# Reshaping a helical minibinder against a PadR-like regulator

The target is a PadR-like transcriptional regulator from Methanomicrobia, or possibly one domain of it.

Target sequence: MKEVWKFAPENGKERGFLTILILHSLDREPKSGYDLLKEIEEKTNGAWVPNKGTLYPILKSLEEEGQIQVKEIGKRSKRIYELTDSGRQTISDLRDKKEVSEARVNFFKKMHLEIFGEENISFINLMMDMRFYVEDLPAEKKEKAIGMISSTFEEIKRL

Starting binder: MSDIFEFLLLIFDIMVDKLESGKLSDEDIEELIEALESMKEYLEKSKNIKGKDFLIFMIEYLIDFLKKYRERRKK

The two are predicted to dock like this:
């Protein structure tokens, strides 16, 4: 069973993309704003690091709302943040245990048709079906499947 | 490769959830495009990332989708 994140709760406060990433990360473990930036940098292999001028105001806003709090002051006076009970409830309300489902795949296929028309719809259908199966694989098999897809893509380029 | 691919899937899931709820704002779109363009630039300059051409393809599709969705929504 895959977890599918529901990032816009029906009756809750709408949250921006970076805010959701912050709450998701702090749900796993307490950390500083520097650690949050470093985590995103590591997960993207350096491809993207959020702007400090965007991240820290979000942390301040979440603290003022009572969603996060300072757990402790670390080395060099680093603020170590953690979720409060309210913050844990917020991420719980955002998180919805759903599999990647046929209905969700069909929703995206409809959005593709609205945006691009029937152009490449057969290719998009194939990609969405492959995503559906790959996401259920154990981590080691998922890596192998991604490698197979990448290799097939390289072969297609040589046509 | 696995980490970048899984991060792209997270971006996609956030995007789809906000689309389903009707809550994908212009600010959300700008944040997503900024992240995707930064990742594309990084991949284009890197020499030894396995599967980078496929990752760039995925990124370009998502950027084009978001830009066209924003344009269509204004009508």
């Amino acid at each position: 069973m895959k977890e599918v994140w529901k990032f816009a709760p029906e009756n809750g406060k709408e949250r921006g993309f970076l805010t959701i990433l912050i709450l998701h990360s702090l749900d796993r473990e307490p950390k500083s704003g520097y650690d949050l930036l470093k985590e995103i940098e590591e997960k993207t292999n350096g491809a993207w690091v959020p702007n400090k001028g965007t991240l820290y105001p979000i942390l301040k806003s979440l603290e003022e709302e009572g969603q996060i709090q300072v757990k402790e002051i670390g080395k060099r006076s680093k603020r170590i943040y953690e979720l409060t009970d309210s913050g844990r409830q917020t991420i719980s309300d955002l998180r919805d245990k759903k599999e990647v489902s046929e209905a969700r795949v069909n929703f995206f296929k409809k959005m593709h048709l609205e945006i691009f028309g029937e152009e490449n719809i057969s290719f998009i259908n194939l990609m969405m079906d492959m995503r559906f199966y790959v996401e259920d694989l154990p981590a080691e098999k998922k890596e192998k499947a991604i490698g197979m897809i990448s290799s097939t893509f390289e072969e297609i380029k040589r046509l | 490769m696995s980490d970048i691919f899984e991060f792209l899937l997270l971006i996609f899931d956030i995007m789809v959830d906000k689309l389903e709820s009707g809550k994908l704002s212009d600010e959300d779109i700008e944040e997503l495009i900024e992240a995707l363009e930064s990742m594309k630039e990084y991949l284009e300059k890197s020499k030894n990332i396995k599967g980078k051409d496929f990752l760039i393809f995925m990124i370009e599709y998502l950027i084009d989708f978001l830009k066209k969705y924003r344009e269509r929504r204004k009508k």

The binder has 75 residues and three helices. Helix 1 runs between the target's Phe17/Leu21 surface and its Phe107/Phe108 surface, with binder Asp13 and Asp17 pairing with target Arg131 and Arg104. Helix 2 rests near target Trp48. Helix 3 lays aromatic side chains against target Met111, Ile115, Phe116 and Phe153.

All structures and binding outcomes here are computed, with nothing measured in the lab. Each design is made from, and compared with, the best so far, called the working design. Edits always refer to the binder.

## 1. Glu31Ile

In the Glu31Ile variant, the predicted interaction with the target is preserved. On helix 2, glutamate hydrogen-bonds to the backbone of target Leu18, while isoleucine packs against target Phe17 and Trp48. The nonpolar contact may simply offset the lost hydrogen bond. The working design is unchanged.

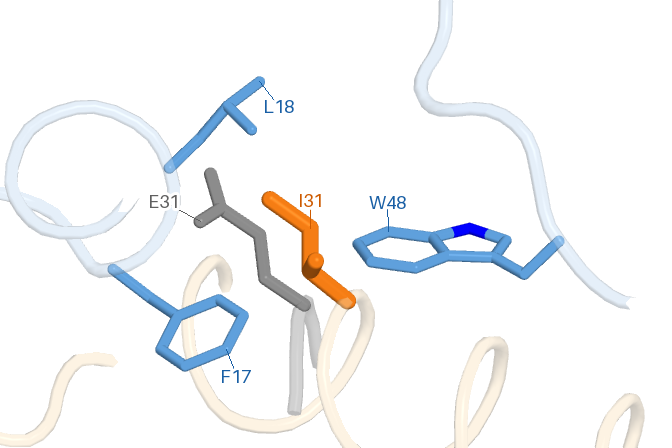
Glu31Ile, with the old side chain in gray, the new one in orange, and target Phe17, Leu18 and Trp48 in blue. Throughout, dashed lines are the polar contacts of just the one model drawn; the description keeps to bonds found in a majority of the models.

## 2. Phe7Met

Phe7Met probably makes no difference to predicted binding. The helix 1 ring lies against target Thr44 and Trp48, and the more flexible methionine reaches target Leu21 instead. Either large hydrophobic side chain seems to serve. Phe7 stays.

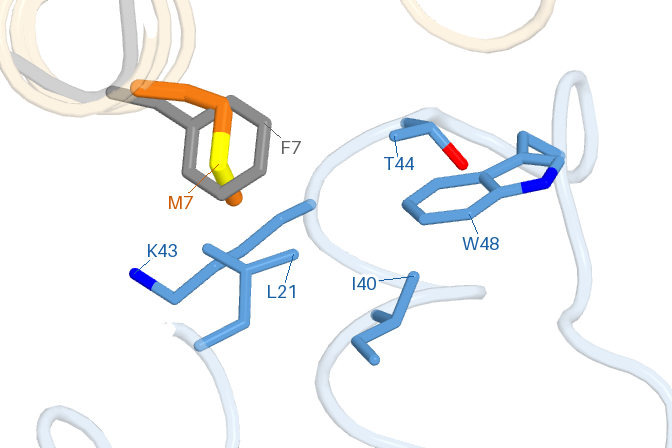
Phe7Met among target Leu21, Ile40, Lys43, Thr44 and Trp48.

## 3. Leu9Ser/Leu32Ile/Arg72Tyr

With Leu9Ser/Leu32Ile/Arg72Tyr, predicted affinity improves. Position 9 trades packing on target Arg131 for a backbone hydrogen bond to it, and Ile32 keeps leucine's contact with target Phe17. On helix 3, Tyr72 hydrogen-bonds to target Glu114 and packs on both it and Ile115, where arginine bonded to the Glu114 backbone and packed only on Ile115. Binder Ile14 also gains target Leu21.

No edit is tested alone, so the credit is shared. All three enter the working design.

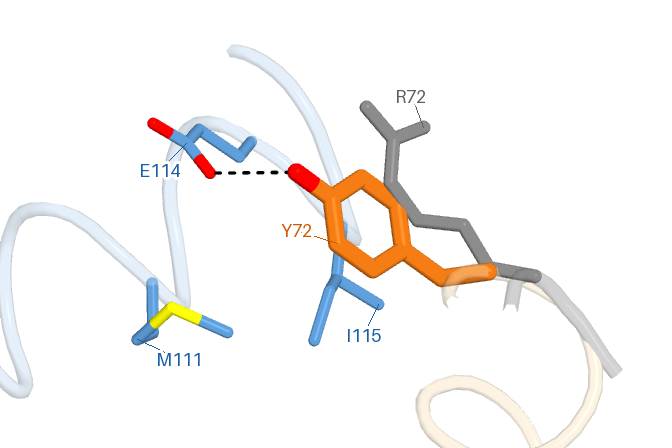
Arg72Tyr beside target Met111, Glu114 and Ile115.

## 4. Phe5His/Leu19Tyr/Lys68Glu

Against the working design, Phe5His/Leu19Tyr/Lys68Glu is predicted to bind far worse. Binder Phe5 normally touches target Ile146, Leu19 touches Phe107, and Lys68 lies along Ile115 and Phe116. All three hydrophobic contacts are altered at once, but the variant cannot be placed reliably, so there are no new contacts to explain the drop. It is discarded.

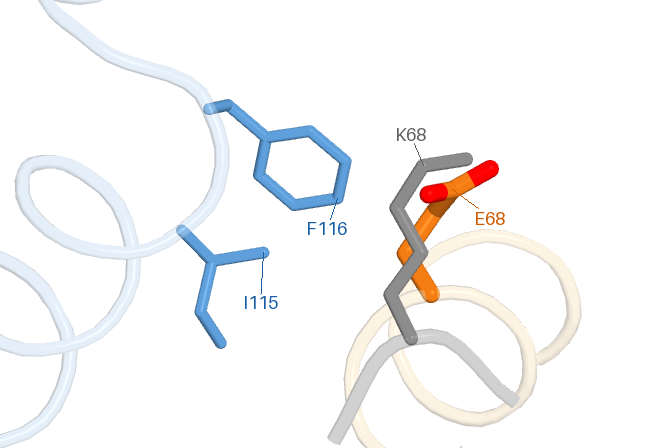
Lys68Glu with target Ile115 and Phe116.

## 5. Glu6Lys/Glu31Lys

In the Glu6Lys/Glu31Lys variant, the modelled interaction is greatly weakened. Binder Glu6 forms a salt bridge with target Lys142, whereas lysine finds no stable partner. Position 31 goes from grazing target Phe17 and Leu18 to grazing target Lys6, and binder Ala35 and Ser38 lose target Trp48. Two new positive charges near target lysines plausibly disturb the fit. Neither edit is kept.

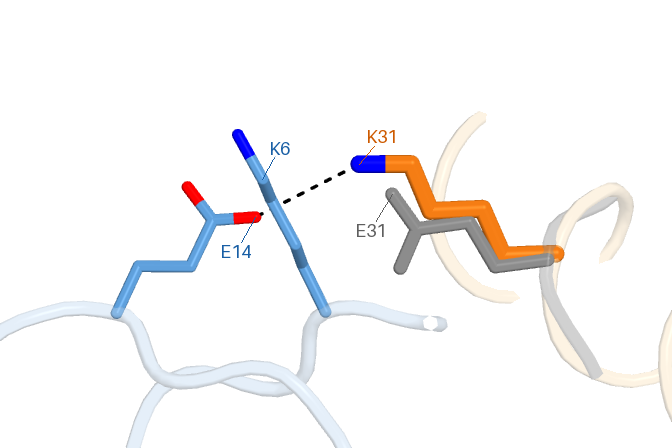
Glu31Lys near target Lys6 and Glu14, with the old binder laid onto the new pose.

## 6. Glu6Lys/Leu10Met

Glu6Lys/Leu10Met probably impairs predicted binding. The salt bridge to target Lys142 disappears again. Met10 keeps target Leu21 but exchanges His24 for Trp5, and binder Ile14 loses Leu21. Both designs containing Glu6Lys fall behind, which suggests that the acid matters, although each has a second edit. The working design stands.

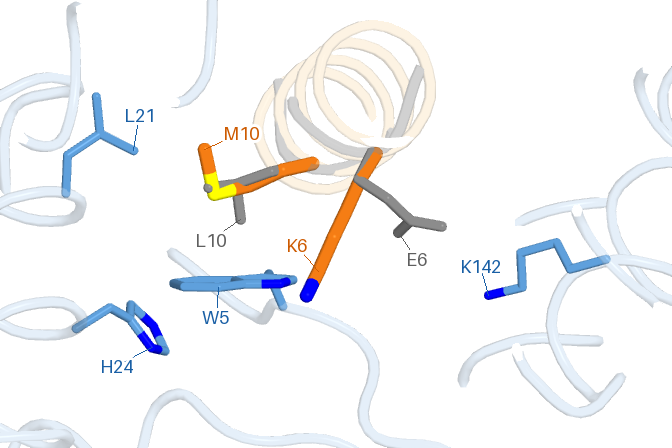
Leu10Met and Glu6Lys with target Trp5, Leu21, His24 and Lys142.

## 7. Ile11Val/Phe12Tyr/Tyr42Trp

For Ile11Val/Phe12Tyr/Tyr42Trp, computed affinity falls sharply. Val11 still touches target Phe17, and Tyr12 still meets target Phe108, Met128 and Arg131. Trp42 keeps the hydrogen bond to the target's Asn45 backbone and adds packing on Gly46.

Elsewhere, a few contacts come and go, with binder Ile14 losing target Leu21 and Phe54 losing Met127. The contacts do not account for so large a drop, and the edits are set aside.

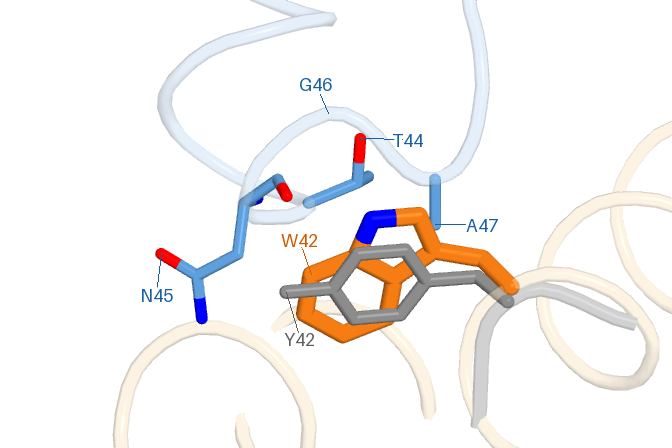
Tyr42Trp against target Thr44, Asn45, Gly46 and Ala47.

## 8. Asp13Leu

Compared with the working design, Asp13Leu is expected to bind worse. The helix 1 aspartate forms salt bridges with target Arg104 and Arg131. Leucine only brushes those arginines, Leu94 and Glu135, so it apparently gives up charge pairing with little packing in return. Asp13 stays.

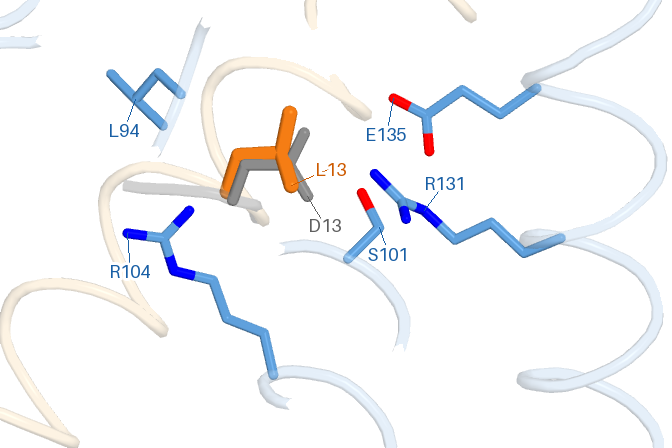
Asp13Leu among target Leu94, Arg104, Arg131 and Glu135.

## 9. Asp17Tyr

In the Asp17Tyr variant, the predicted interaction is strengthened. Aspartate touches target Phe7 and pairs with Arg104. Tyrosine gives that up to pack on target Ile20, Asp93 and Leu94 and hydrogen-bond to the Thr90 backbone.

The longer ring seems to reach surface that aspartate cannot, and binder Asp13, one turn away, remains available to Arg104. Tyr17 joins the working design.

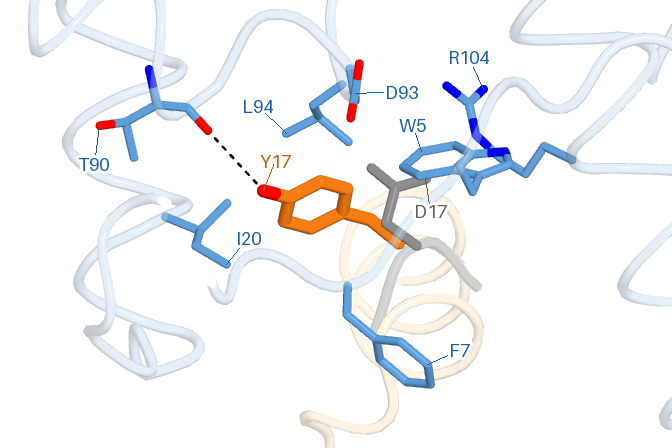
Asp17Tyr with target Phe7, Ile20, Thr90, Asp93, Leu94 and Arg104.

## 10. Asp64Gln/Lys68Arg

Asp64Gln/Lys68Arg probably leaves predicted binding where it is. Arg68 keeps lysine's packing on target Ile115 and Phe116 and adds a salt bridge to Glu119, while Gln64 has less contact with Phe116 than aspartate does. The changes may cancel, or both may matter little. Neither is carried forward.

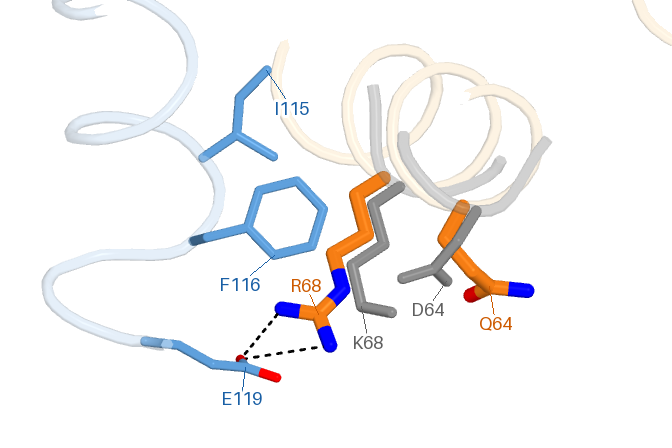
Lys68Arg and Asp64Gln beside target Ile115, Phe116 and Glu119.

## 11. Phe7Asp/Lys18Asp

With Phe7Asp/Lys18Asp, predicted affinity is much worse. In the working design, binder Phe7 nestles among target Leu21, Ile40, Lys43, Thr44 and Trp48. The pose now shifts, and Asp7 bonds to target His24, Arg28 and Lys43, with Glu39 unfavorably close. Position 18 loses its hydrogen bond to the target's Arg15 backbone and its packing on Ile20.

The new salt bridges seem a poor substitute for hydrophobic packing, though either edit could drive the loss. Both are dropped.

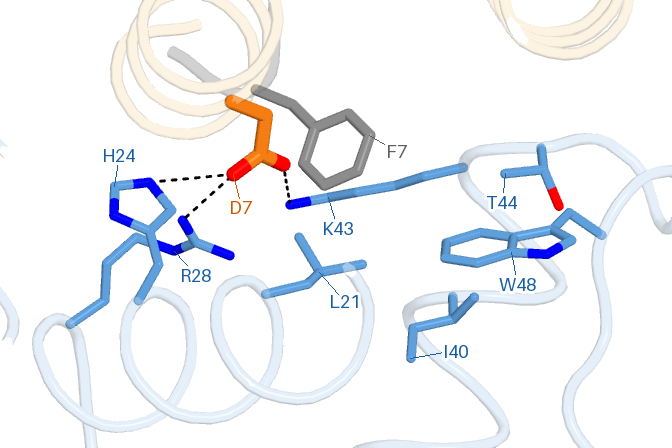
Phe7Asp among target Leu21, His24, Arg28, Ile40, Lys43, Thr44 and Trp48.

## 12. Met15Ser/Glu31Gln/Ile32Ala

Met15Ser/Glu31Gln/Ile32Ala is predicted to bind far worse than the working design. Ser15 loses methionine's contact with target Phe108, Gln31 only skims target Phe17, and Ala32 still meets that ring with a much smaller side chain. Binder Phe12 and Phe65 also lose target Met128 and Met111, respectively. Removing this much hydrophobic bulk may loosen both the interface and the binder's own packing. The working design stands.

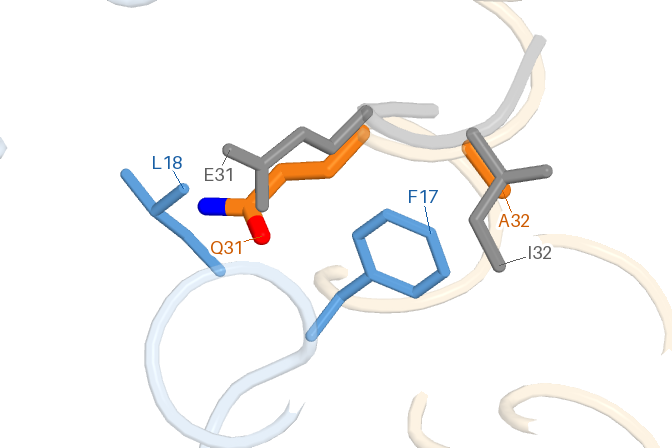
Glu31Gln and Ile32Ala beside target Phe17 and Leu18.

## 13. Tyr17Asp/Lys68Arg

In the Tyr17Asp/Lys68Arg variant, the computed interaction is weakened. Arg68 again reaches target Glu119. The restored Asp17 makes only glancing contacts, giving up tyrosine's packing and its hydrogen bond to target Thr90. Since Asp17Tyr helps on its own in design 9 and Lys68Arg is tolerated in design 10, the reversion is the likelier cause. Tyr17 and Lys68 stay.

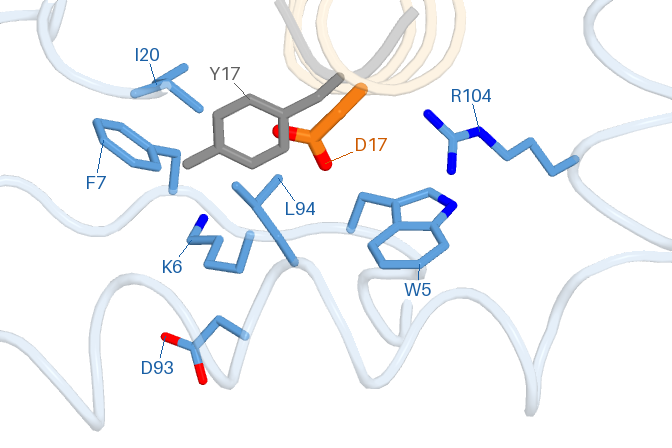
Tyr17Asp with target Trp5, Phe7, Ile20, Asp93, Leu94 and Arg104.

## 14. Met1Ser/Lys18Leu

Met1Ser/Lys18Leu probably improves predicted binding by a wide margin. Position 1 makes only marginal contact before and after. Leu18 exchanges lysine's contacts with target Arg15 and Ile20 for packing on Gly16 and Phe17. Nearby, binder Ser25 and Asp28 gain hydrogen bonds to the backbones of target Glu14 and Gly16, respectively, and Asp28 packs on Phe17.

This suggests that leucine helps seat that stretch of the target against the binder, although the two edits are never separated. Both enter the working design.

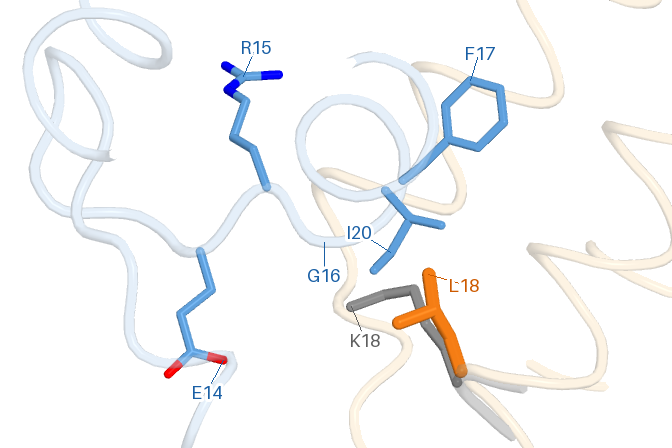
Lys18Leu beside target Glu14, Arg15, Gly16, Phe17 and Ile20.

## 15. Tyr61Phe

With Tyr61Phe, predicted affinity is maintained. Removing the hydroxyl costs a hydrogen bond to target His112, but the ring still packs on target Phe108, His112 and Ile124 and adds Met127. The ring appears to do most of the work here. The working design keeps Tyr61.

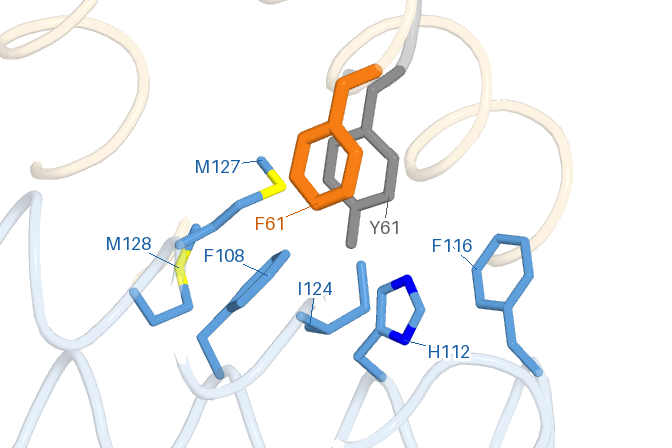
Tyr61Phe among target Phe108, His112, Ile124 and Met127.

## 16. Glu20His/Glu31Ile/Phe54Leu

Glu20His/Glu31Ile/Phe54Leu is expected to bind about as well as the working design. His20 keeps target Phe107 and adds Arg104. Ile31 loses a salt bridge to target Arg15 but retains the packing on Phe17, Leu18 and Trp48. Leu54 holds target Ile149 and Phe153 while trading Met127 for Ser150. Most of the packing survives, which may explain the tie. None of the edits is adopted.

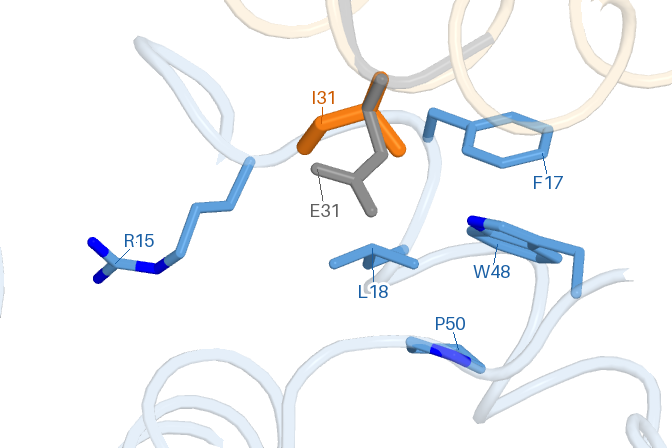
Glu31Ile with target Arg15, Phe17, Leu18, Trp48 and Pro50.

## 17. Val16Ile/Phe54Leu

In the Val16Ile/Phe54Leu variant, the modelled interaction is preserved. Ile16 touches target Arg104 and Phe108 just as valine does, and Leu54 repeats its trade of target Met127 for Ser150. Binder Met15 loses target Phe108. Both sites seem to accept a modest change in hydrophobic shape, and the working design is unchanged.

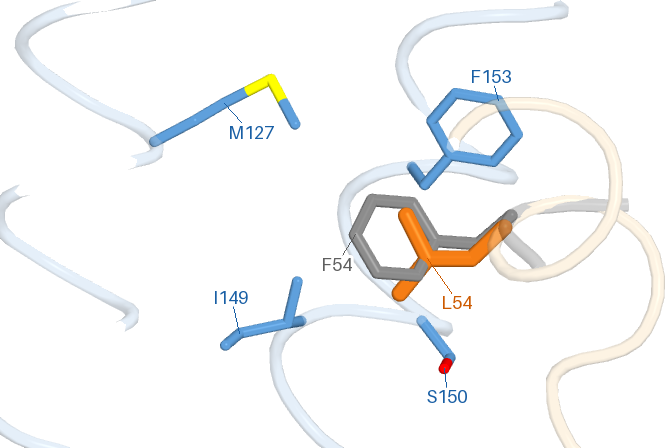
Phe54Leu against target Met127, Ile149, Ser150 and Phe153.

## The resulting design and what the target favors

The best overall is design 14, which carries Met1Ser/Leu9Ser/Asp17Tyr/Lys18Leu/Leu32Ile/Arg72Tyr. It is predicted to bind far better than the starting binder, with a confidently modelled interface.

Final binder: SSDIFEFLSLIFDIMVYLLESGKLSDEDIEEIIEALESMKEYLEKSKNIKGKDFLIFMIEYLIDFLKKYREYRKK

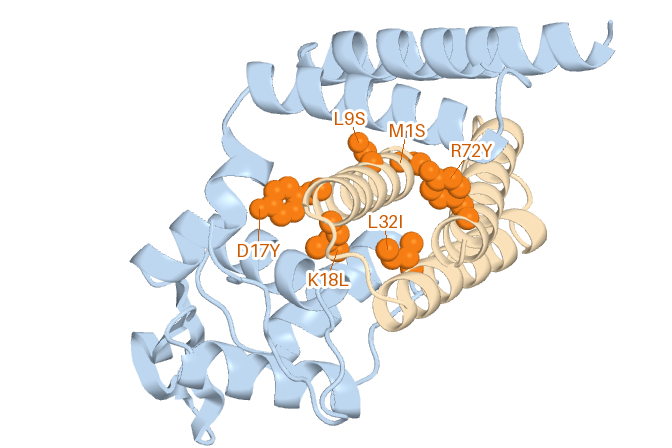
The final complex, with the target in pale blue, the binder in pale orange, and side chains that differ from the start as orange spheres.

The predictions favor broad hydrophobic coverage. Binder Ile11, Ile14, Leu18 and Ile32 gather around target Phe17, while Phe12, Met15 and Val16 meet target Phe108. Position 7 suits a large nonpolar residue, with phenylalanine and methionine both accepted. On helix 3, Phe54, Phe57, Tyr61, Phe65, Tyr69 and Tyr72 cover the target from Phe153 to Ile115, with room for leucine at 54 or phenylalanine at 61.

Charge is favored where it has a partner: Asp13 between target Arg104 and Arg131 and, less certainly, Glu6 beside target Lys142. Position 17 prefers tyrosine to aspartate, even though the ring's modelled contacts vary and it rests on target Trp5 in the final complex. Position 31 accepts glutamate or isoleucine.

The predictions argue against removing the acid at 13. From grouped edits, they also caution against lysine at 6 and 31, aspartate at 7 and 18, and small side chains at 15 and 32. Conservative swaps at 11, 12 and 42 also fare badly together, so keep the original isoleucine, phenylalanine and tyrosine there unless they are tested one at a time.